# Reading a minibinder interface, one mutation at a time

An exposed leucine offers both its side chain and its backbone to the binder at this site on the target, an iron-containing redox enzyme family protein from Gammaproteobacteria. The starting design is a 78-residue minibinder that lays two helices against the surrounding surface.

Target sequence: MNQQDIVDRIAARCVESANTWPWLTGKMTVGMAQAWMIQHSIRNRQFSASYRPAWMSRCPDQAVVRKTIGQMLEELVYDENLKAPHTKILFEMARTLGLTDKQLHDAVPNAKTDIWHQVTENLCRNRHWIIGWLSTSLEEFVLTAIDRETNISADKWQKDLGLTDEQLFFFRYHEKADMEHAGKVVWAPIKRHVTTPELAADVLAGLDTALEASRIFYEGVMDLAAELDAQGVKLPTAA

Starting binder sequence: GGSGDEETEEEREFYKRIIEQLKDLQAKIDDVDEKLKKAKDDGDDSKEAKYKKDMIDVLDQVAAKMRETIDFQKARSQ

Structure prediction before any mutation:
Amino acid sequence: MNQQDIVDRIAARCVESANTWPWLTGKMTVGMAQAWMIQHSIRNRQFSASYRPAWMSRCPDQAVVRKTIGQMLEELVYDENLKAPHTKILFEMARTLGLTDKQLHDAVPNAKTDIWHQVTENLCRNRHWIIGWLSTSLEEFVLTAIDRETNISADKWQKDLGLTDEQLFFFRYHEKADMEHAGKVVWAPIKRHVTTPELAADVLAGLDTALEASRIFYEGVMDLAAELDAQGVKLPTAA
Amino acid sequence: GGSGDEETEEEREFYKRIIEQLKDLQAKIDDVDEKLKKAKDDGDDSKEAKYKKDMIDVLDQVAAKMRETIDFQKARSQ
Repeated sequence: MNQQDIVDRIAARCVESANTWPWLTGKMTVGMAQAWMIQHSIRNRQFSASYRPAWMSRCPDQAVVRKTIGQMLEELVYDENLKAPHTKILFEMARTLGLTDKQLHDAVPNAKTDIWHQVTENLCRNRHWIIGWLSTSLEEFVLTAIDRETNISADKWQKDLGLTDEQLFFFRYHEKADMEHAGKVVWAPIKRHVTTPELAADVLAGLDTALEASRIFYEGVMDLAAELDAQGVKLPTAA
Repeated sequence: GGSGDEETEEEREFYKRIIEQLKDLQAKIDDVDEKLKKAKDDGDDSKEAKYKKDMIDVLDQVAAKMRETIDFQKARSQ
């Protein structure tokens, strides 16, 4: 099996899946931004508390486990470069969009976010650990596969909503894929472990399931966005 | 003021404690990993099974620390 061919096939599916992100195929609205922040905050908390530990417990590659624990630390506890957890800058971005911290902390999943949750939990607990690993960083893999210097979502939000780089700092901070694990290095676990046709087929099938769950999540974001836009939600006039 | 204020003393002490505990858990992971590699090299199936279980237990403790952190953050937003 040519491991680079498997990486290329994964990357191609990731790139294609970006067309399910509604602001990339249409105009971004304030309701869409607020809806994504609300529903994504639920996912953001669960990645480190539940899903990543589930697939890590079945991962024989300690380099992957160490890197993932480092990511969990940075996300919820402390990033040395930021001098804060990443959740702080997520909440700061939400405030610039007119949301309160309480709206994010108290957010409940809508039905489509719950479908995403059930699928992701199953992938992380019951499938090969690589499928869990892919599914718990799926948006990062999509952006890596697109391979732009800037975050394509951040650029679209900025263009359509008139947001500044500072207002989009959560996205802009993550654009500079940190350290030696950015780009080509992020795929190293695929090259190291997906060495049989049978595993390659399973990983691609699991990836397709994860991408379909992601599509359903974005449909749920649009359901909430329609409600918020109908309510006339607007950006705050001053930060 | 309000939103965006610097961390309080309680917050600093909480995060300091969590960071120390996660460092201790990372050290346990390193130790278990070393023992697991040795058990595999020795062909010792009994020790290999034991250390795989120990790794699961340590990762469960990591998950518990993440849940504790989320709970702390939510409580302080009230």

All structures and binding effects described here are computed, and none is an experimental measurement. Each round makes one mutation in the current lead, the best design so far, and is judged against it.

## The end of helix 2 and the hydrophobic patch

Problem 1. Binder K74, late in helix 2, only grazes target H105 and D106. What follows from K to M at position 74?

Solution. The mutation is predicted to destabilize the complex. The methionine rests against target R45 and H105, and binder M66 gains contact with target L73. The added packing may not repay the loss of a positive charge near the acidic D106.

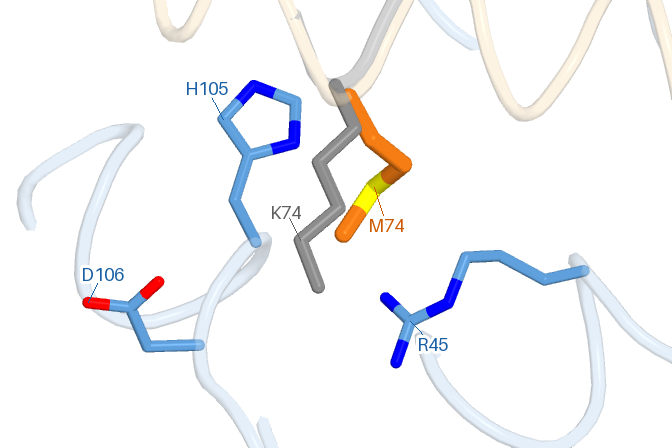
K to M at position 74, with the old side chain in gray, the new one in orange, and target R45, H105 and D106 in blue. Here and below, any dashes link polar atoms that lie close in one sampled model; only those that persist from model to model count as bonds in the text.

Problem 2. Binder L22, in helix 1, lies against target L73. How does L to E at position 22 fare?

Solution. Predicted affinity is far lower, and the binder can no longer be placed with confidence. A likely cause is the cost of stripping water from a carboxylate beside a nonpolar leucine.

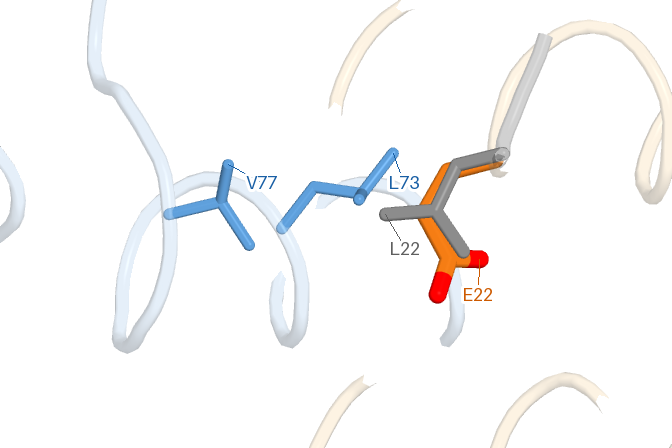
L to E at position 22, with target L73 and V77.

Problem 3. Binder S77 ends helix 2 and touches target H105. What does S to R at position 77 do?

Solution. This variant is predicted to bind far worse, with no reliable bound arrangement to inspect. One possibility is that a long, positive side chain is unwelcome near target K102 and H105.

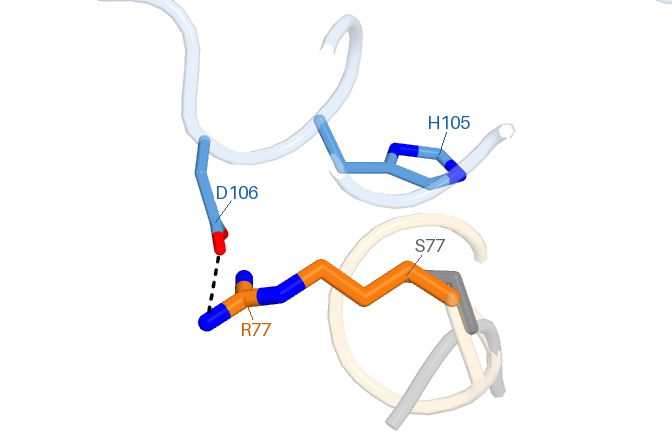
S to R at position 77, with target H105 and D106.

Problem 4. Binder T69, in helix 2, sits against the target's exposed leucine, L76. What is the effect of T to K at position 69?

Solution. It is predicted to be very harmful, and the binding geometry becomes uncertain. Lysine probably brings too much length and charge to a close, nonpolar contact. The starting design remains the current lead.

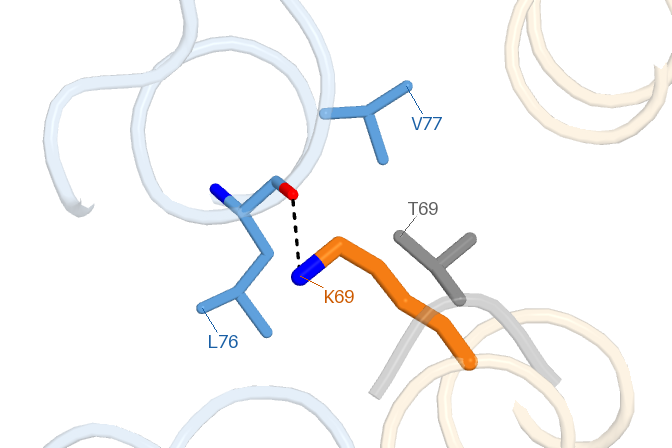
T to K at position 69, with target L76 and V77.

Problem 5. Binder Q78, the terminal residue just beyond helix 2, forms a hydrogen bond with target K102. What comes of Q to Y at position 78?

Solution. The mutation is predicted to stabilize the complex and is carried forward in the current lead. The tyrosine lies along target K102 and hydrogen-bonds to target D106. A ring can cover the hydrocarbon stem of a lysine while its hydroxyl meets a carboxylate, which may help here, though other side chains could suit this spot in other ways.

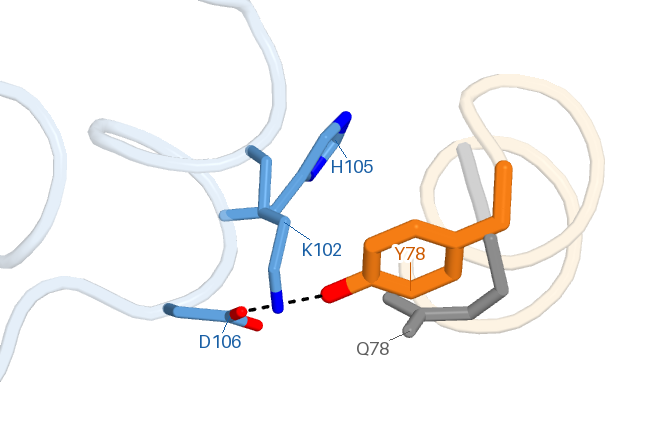
Q to Y at position 78, with target K102, H105 and D106.

## Along helix 1

Problem 6. In the current lead, binder L22 makes only light contact with target L73 and V77. What happens with L to H at position 22?

Solution. Predicted affinity is much lower, and no dependable model of the complex emerges. Together with the glutamate result, this suggests that polar groups fit poorly beside this patch, even where the existing contact is light.

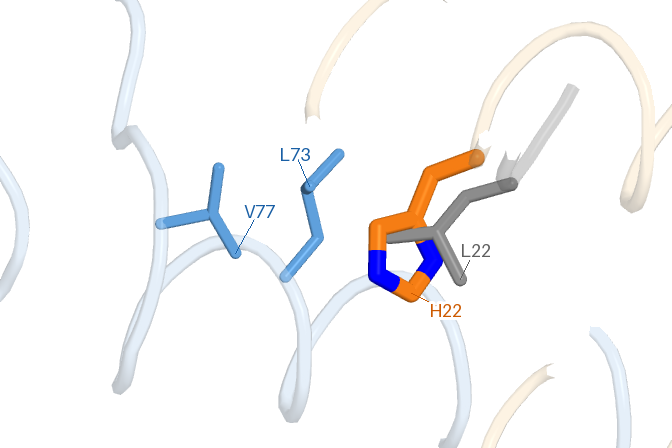
L to H at position 22, with target L73 and V77.

Problem 7. Binder D30, in helix 1, forms a salt bridge with target R66. How does D to I at position 30 compare?

Solution. It is predicted to destabilize the complex greatly. Isoleucine still touches R66, and binder Q26 now meets target I69, but the salt bridge is gone. The arginine appears to need a negative partner more than extra nonpolar surface.

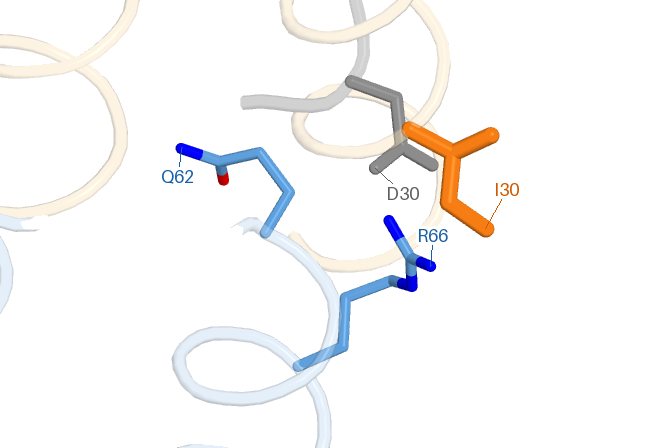
D to I at position 30, with target Q62 and R66.

Problem 8. Binder Y15, earlier in helix 1, leans on target V77. What results from Y to N at position 15?

Solution. The variant is predicted to bind worse. Asparagine keeps contact with V77, but a small amide probably covers a valine less well than an aromatic ring does. A salt bridge that the current lead makes between binder K74 and target D106 also disappears, so the cost may not be wholly local.

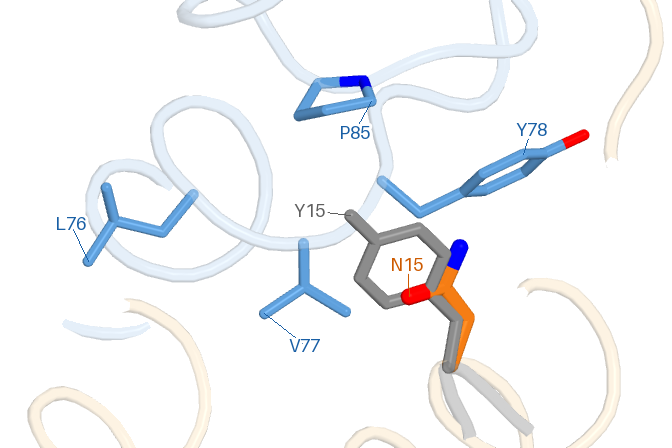
Y to N at position 15, with target L76, V77, Y78 and P85.

## The middle of helix 2

Problem 9. Binder L59, in helix 2, contacts target M56 and S57. What does L to F at position 59 do?

Solution. Predicted affinity is far higher, and this design becomes the current lead, now carrying F59 and Y78. The phenylalanine keeps the old contacts and also reaches target P53, V65 and I69, while binder M55 settles against target S57. It likely fills a largely nonpolar hollow that the shorter leucine only partly occupies.

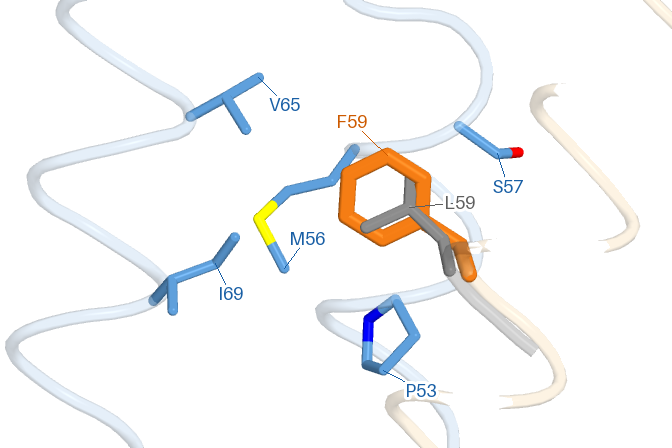
L to F at position 59, with target P53, M56, S57, V65 and I69.

Problem 10. One helical turn along, binder V62 just brushes target P53 and M72. What is the effect of V to M at position 62?

Solution. Predicted affinity is about the same, so the current lead stays. Methionine fits against target I69 and M72, while binder I18 loses contact with target V77. The gain and the loss may offset each other.

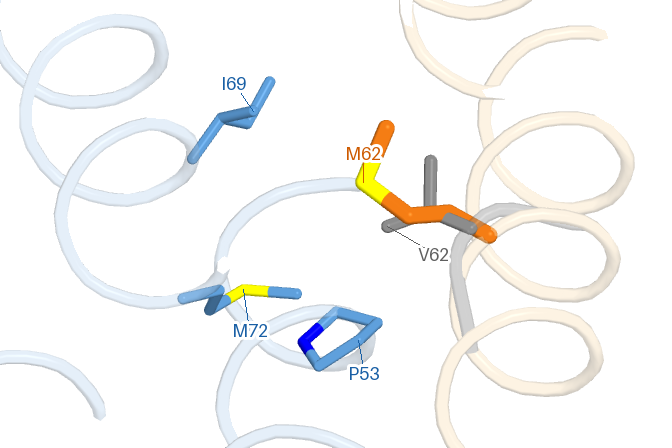
V to M at position 62, with target P53, I69 and M72.

## The chain ends and the contact faces

Problem 11. Binder G1 begins the N-terminal loop and has no lasting contact with the target. What follows from G to L at position 1?

Solution. The mutation is predicted to be harmless but no help, and is not kept. Leucine finds no steady partner either, which probably explains the result. Elsewhere, binder Y78 gains packing with target D106, while binder I18 and M66 lose their contacts with target V77 and A49, respectively.

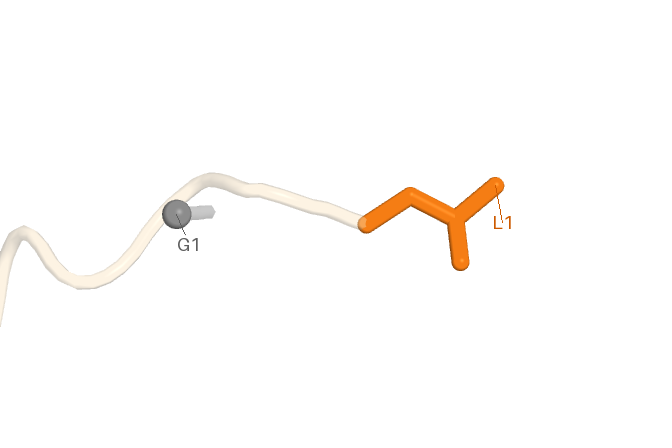
G to L at position 1, with the old binder laid onto the new pose and no target residue near enough to draw.

Problem 12. Binder S77 now sits at the fringe of target D101 and H105. How does S to Y at position 77 fare?

Solution. The variant is predicted to bind about equally well, and serine stays. Tyrosine spreads over target D101, K102 and H105, so a wider contact need not bring a gain. Since a large ring is tolerated, arginine's earlier trouble may reflect charge more than size, although it arises in a different lead.

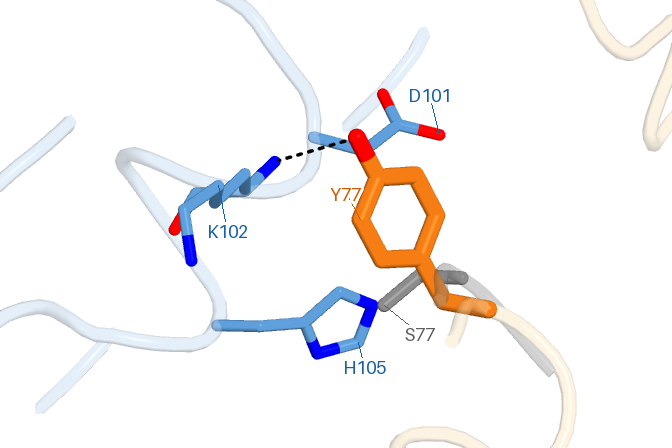
S to Y at position 77, with target D101, K102 and H105.

Problem 13. Binder T69 still rests on target L76. What comes of T to W at position 69?

Solution. It is predicted to be harmful. Tryptophan contacts target L76 and V77 and hydrogen-bonds to the L76 backbone. However, binder I18 and I19 both lose target V77, and binder D33 loses a hydrogen bond to target Q62. The bulky ring seems to make its own contacts by displacing helix 1.

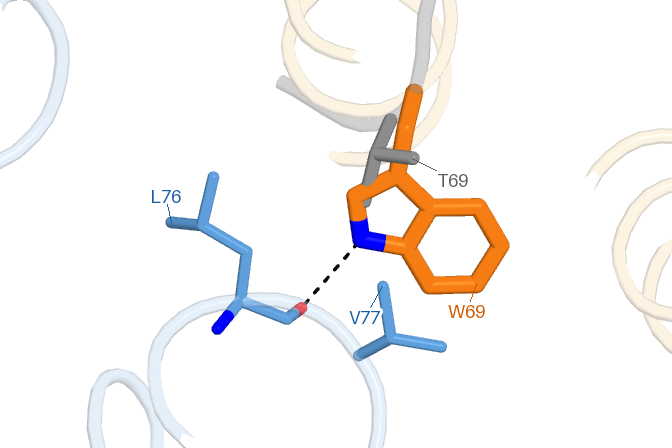
T to W at position 69, with target L76 and V77.

Problem 14. Binder F59 nestles among target P53, M56, S57, V65 and I69. What happens with F to M at position 59?

Solution. Predicted affinity hardly changes, and the current lead keeps phenylalanine. Methionine touches target P53, M56 and S57, so the contacts with V65 and I69 appear dispensable. Both side chains reach P53, which leucine does not, and that reach may matter more than aromatic character.

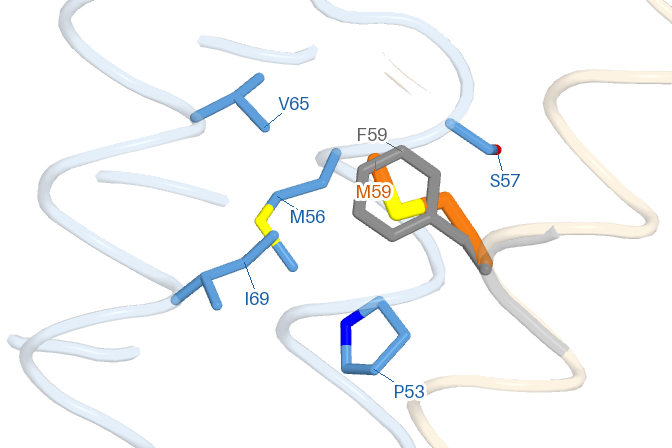
F to M at position 59, with target P53, M56, S57, V65 and I69.

Problem 15. Binder I56, in helix 2, has a glancing contact with target S57. What does I to V at position 56 do?

Solution. The mutation is predicted to be neutral and is not adopted. Valine skims S57 in the same way, and binder M66 loses contact with target A49. The carbon removed probably contributes little at this edge of the interface.

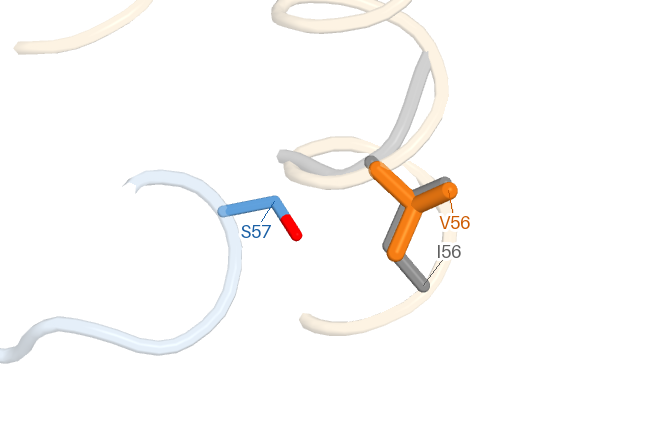
I to V at position 56, with target S57.

Problem 16. Binder Y78 lies along target K102 and hydrogen-bonds to target D106. What results from Y to E at position 78?

Solution. The complex is predicted to be about as stable, and tyrosine stays. Glutamate makes no persistent target contact, so the contacts do not explain the tie. A loose attraction to K102 might compensate, or the terminus may matter less with binder F59 in place.

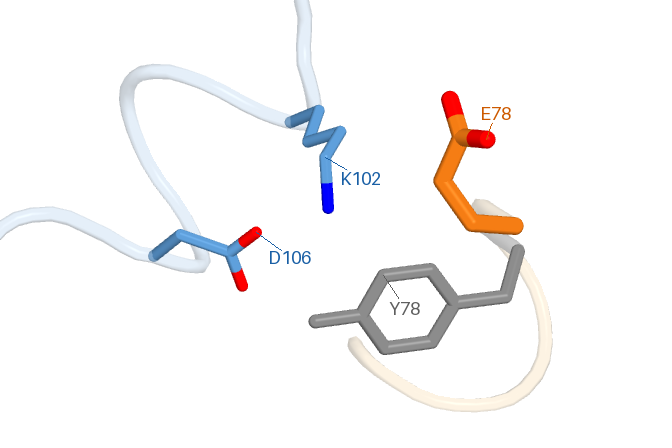
Y to E at position 78, with target K102 and D106.

Problem 17. Binder D5, in the N-terminal loop, has no regular partner on the target. What is the effect of D to E at position 5?

Solution. Predicted affinity is essentially unchanged, as is the current lead. Glutamate also stays free of steady contact, and keeping the same charge away from the interface presumably alters little.

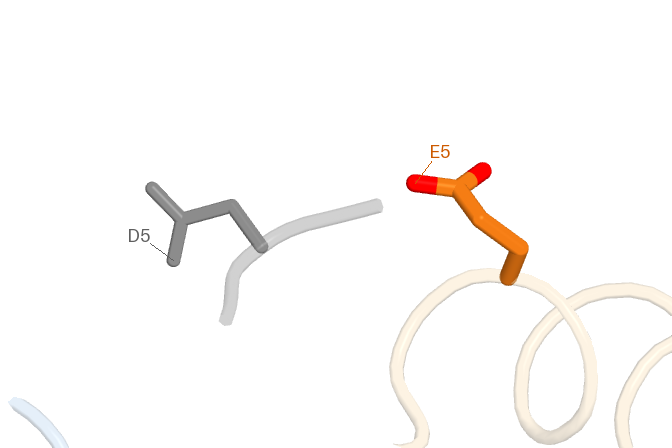
D to E at position 5, with the old binder laid onto the new pose and no target residue close enough to show.

Problem 18. Binder L22 now only just reaches target L73. How does L to A at position 22 compare?

Solution. It is predicted to be harmless, though without a gain, so leucine stays. Alanine sits against L73 despite its size. The earlier glutamate and histidine results therefore probably reflect the polar groups introduced more than the leucine removed, with the caveat that they come from earlier leads.

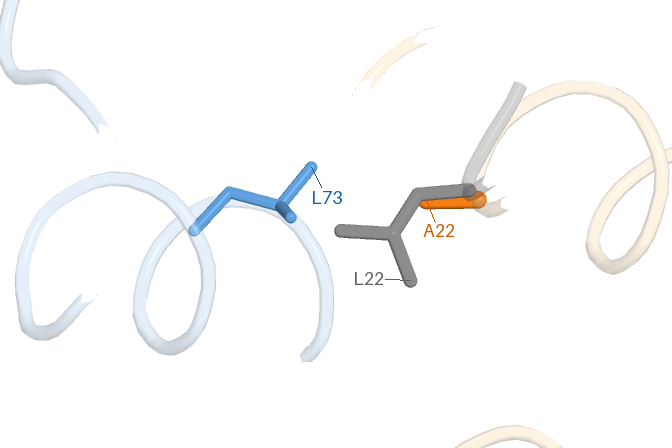
L to A at position 22, with target L73.

## The whole interface

The best design overall comes from round 9 and carries two mutations, Q to Y at position 78 and L to F at position 59. It is predicted to bind far better than the starting design, and its interface is modelled with confidence.

Final binder sequence: GGSGDEETEEEREFYKRIIEQLKDLQAKIDDVDEKLKKAKDDGDDSKEAKYKKDMIDVFDQVAAKMRETIDFQKARSY

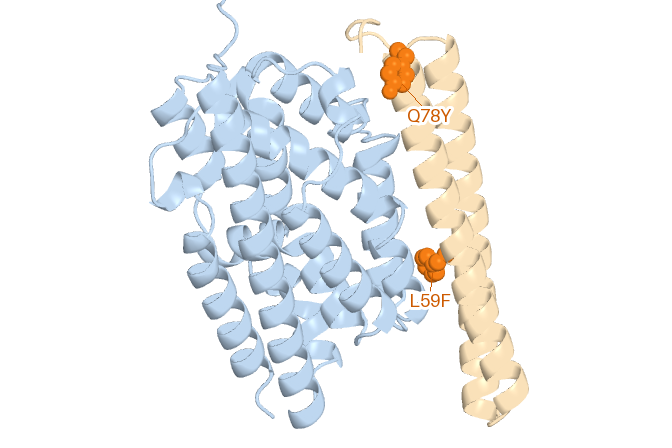
The whole final complex, with the target in pale blue, the binder in pale orange, and the changed side chains, binder F59 and Y78, as orange spheres.

The predictions favor a nonpolar side chain with good reach at binder position 59, either phenylalanine or methionine, against target P53, M56 and S57. They also favor aspartate at position 30 opposite target R66, lysine at position 74 near target D106, and tyrosine over asparagine at position 15 against target V77. Tyrosine improves on glutamine at position 78, although glutamate does about as well in the later lead.

Around target L76, the modelled interface rests on binder M66, T69 and I70, with a hydrogen bond from binder Q73 to the backbone. Of these, only position 69 is varied, and compact threonine is preferred. Position 22 appears to need a nonpolar residue, which can be as small as alanine.

The predictions disfavor polar groups at position 22, long or bulky side chains at position 69, arginine at position 77, and trading either charge at positions 30 and 74 for nonpolar packing. Added contact alone is a poor guide, especially when it comes at the expense of contacts made by the other helix.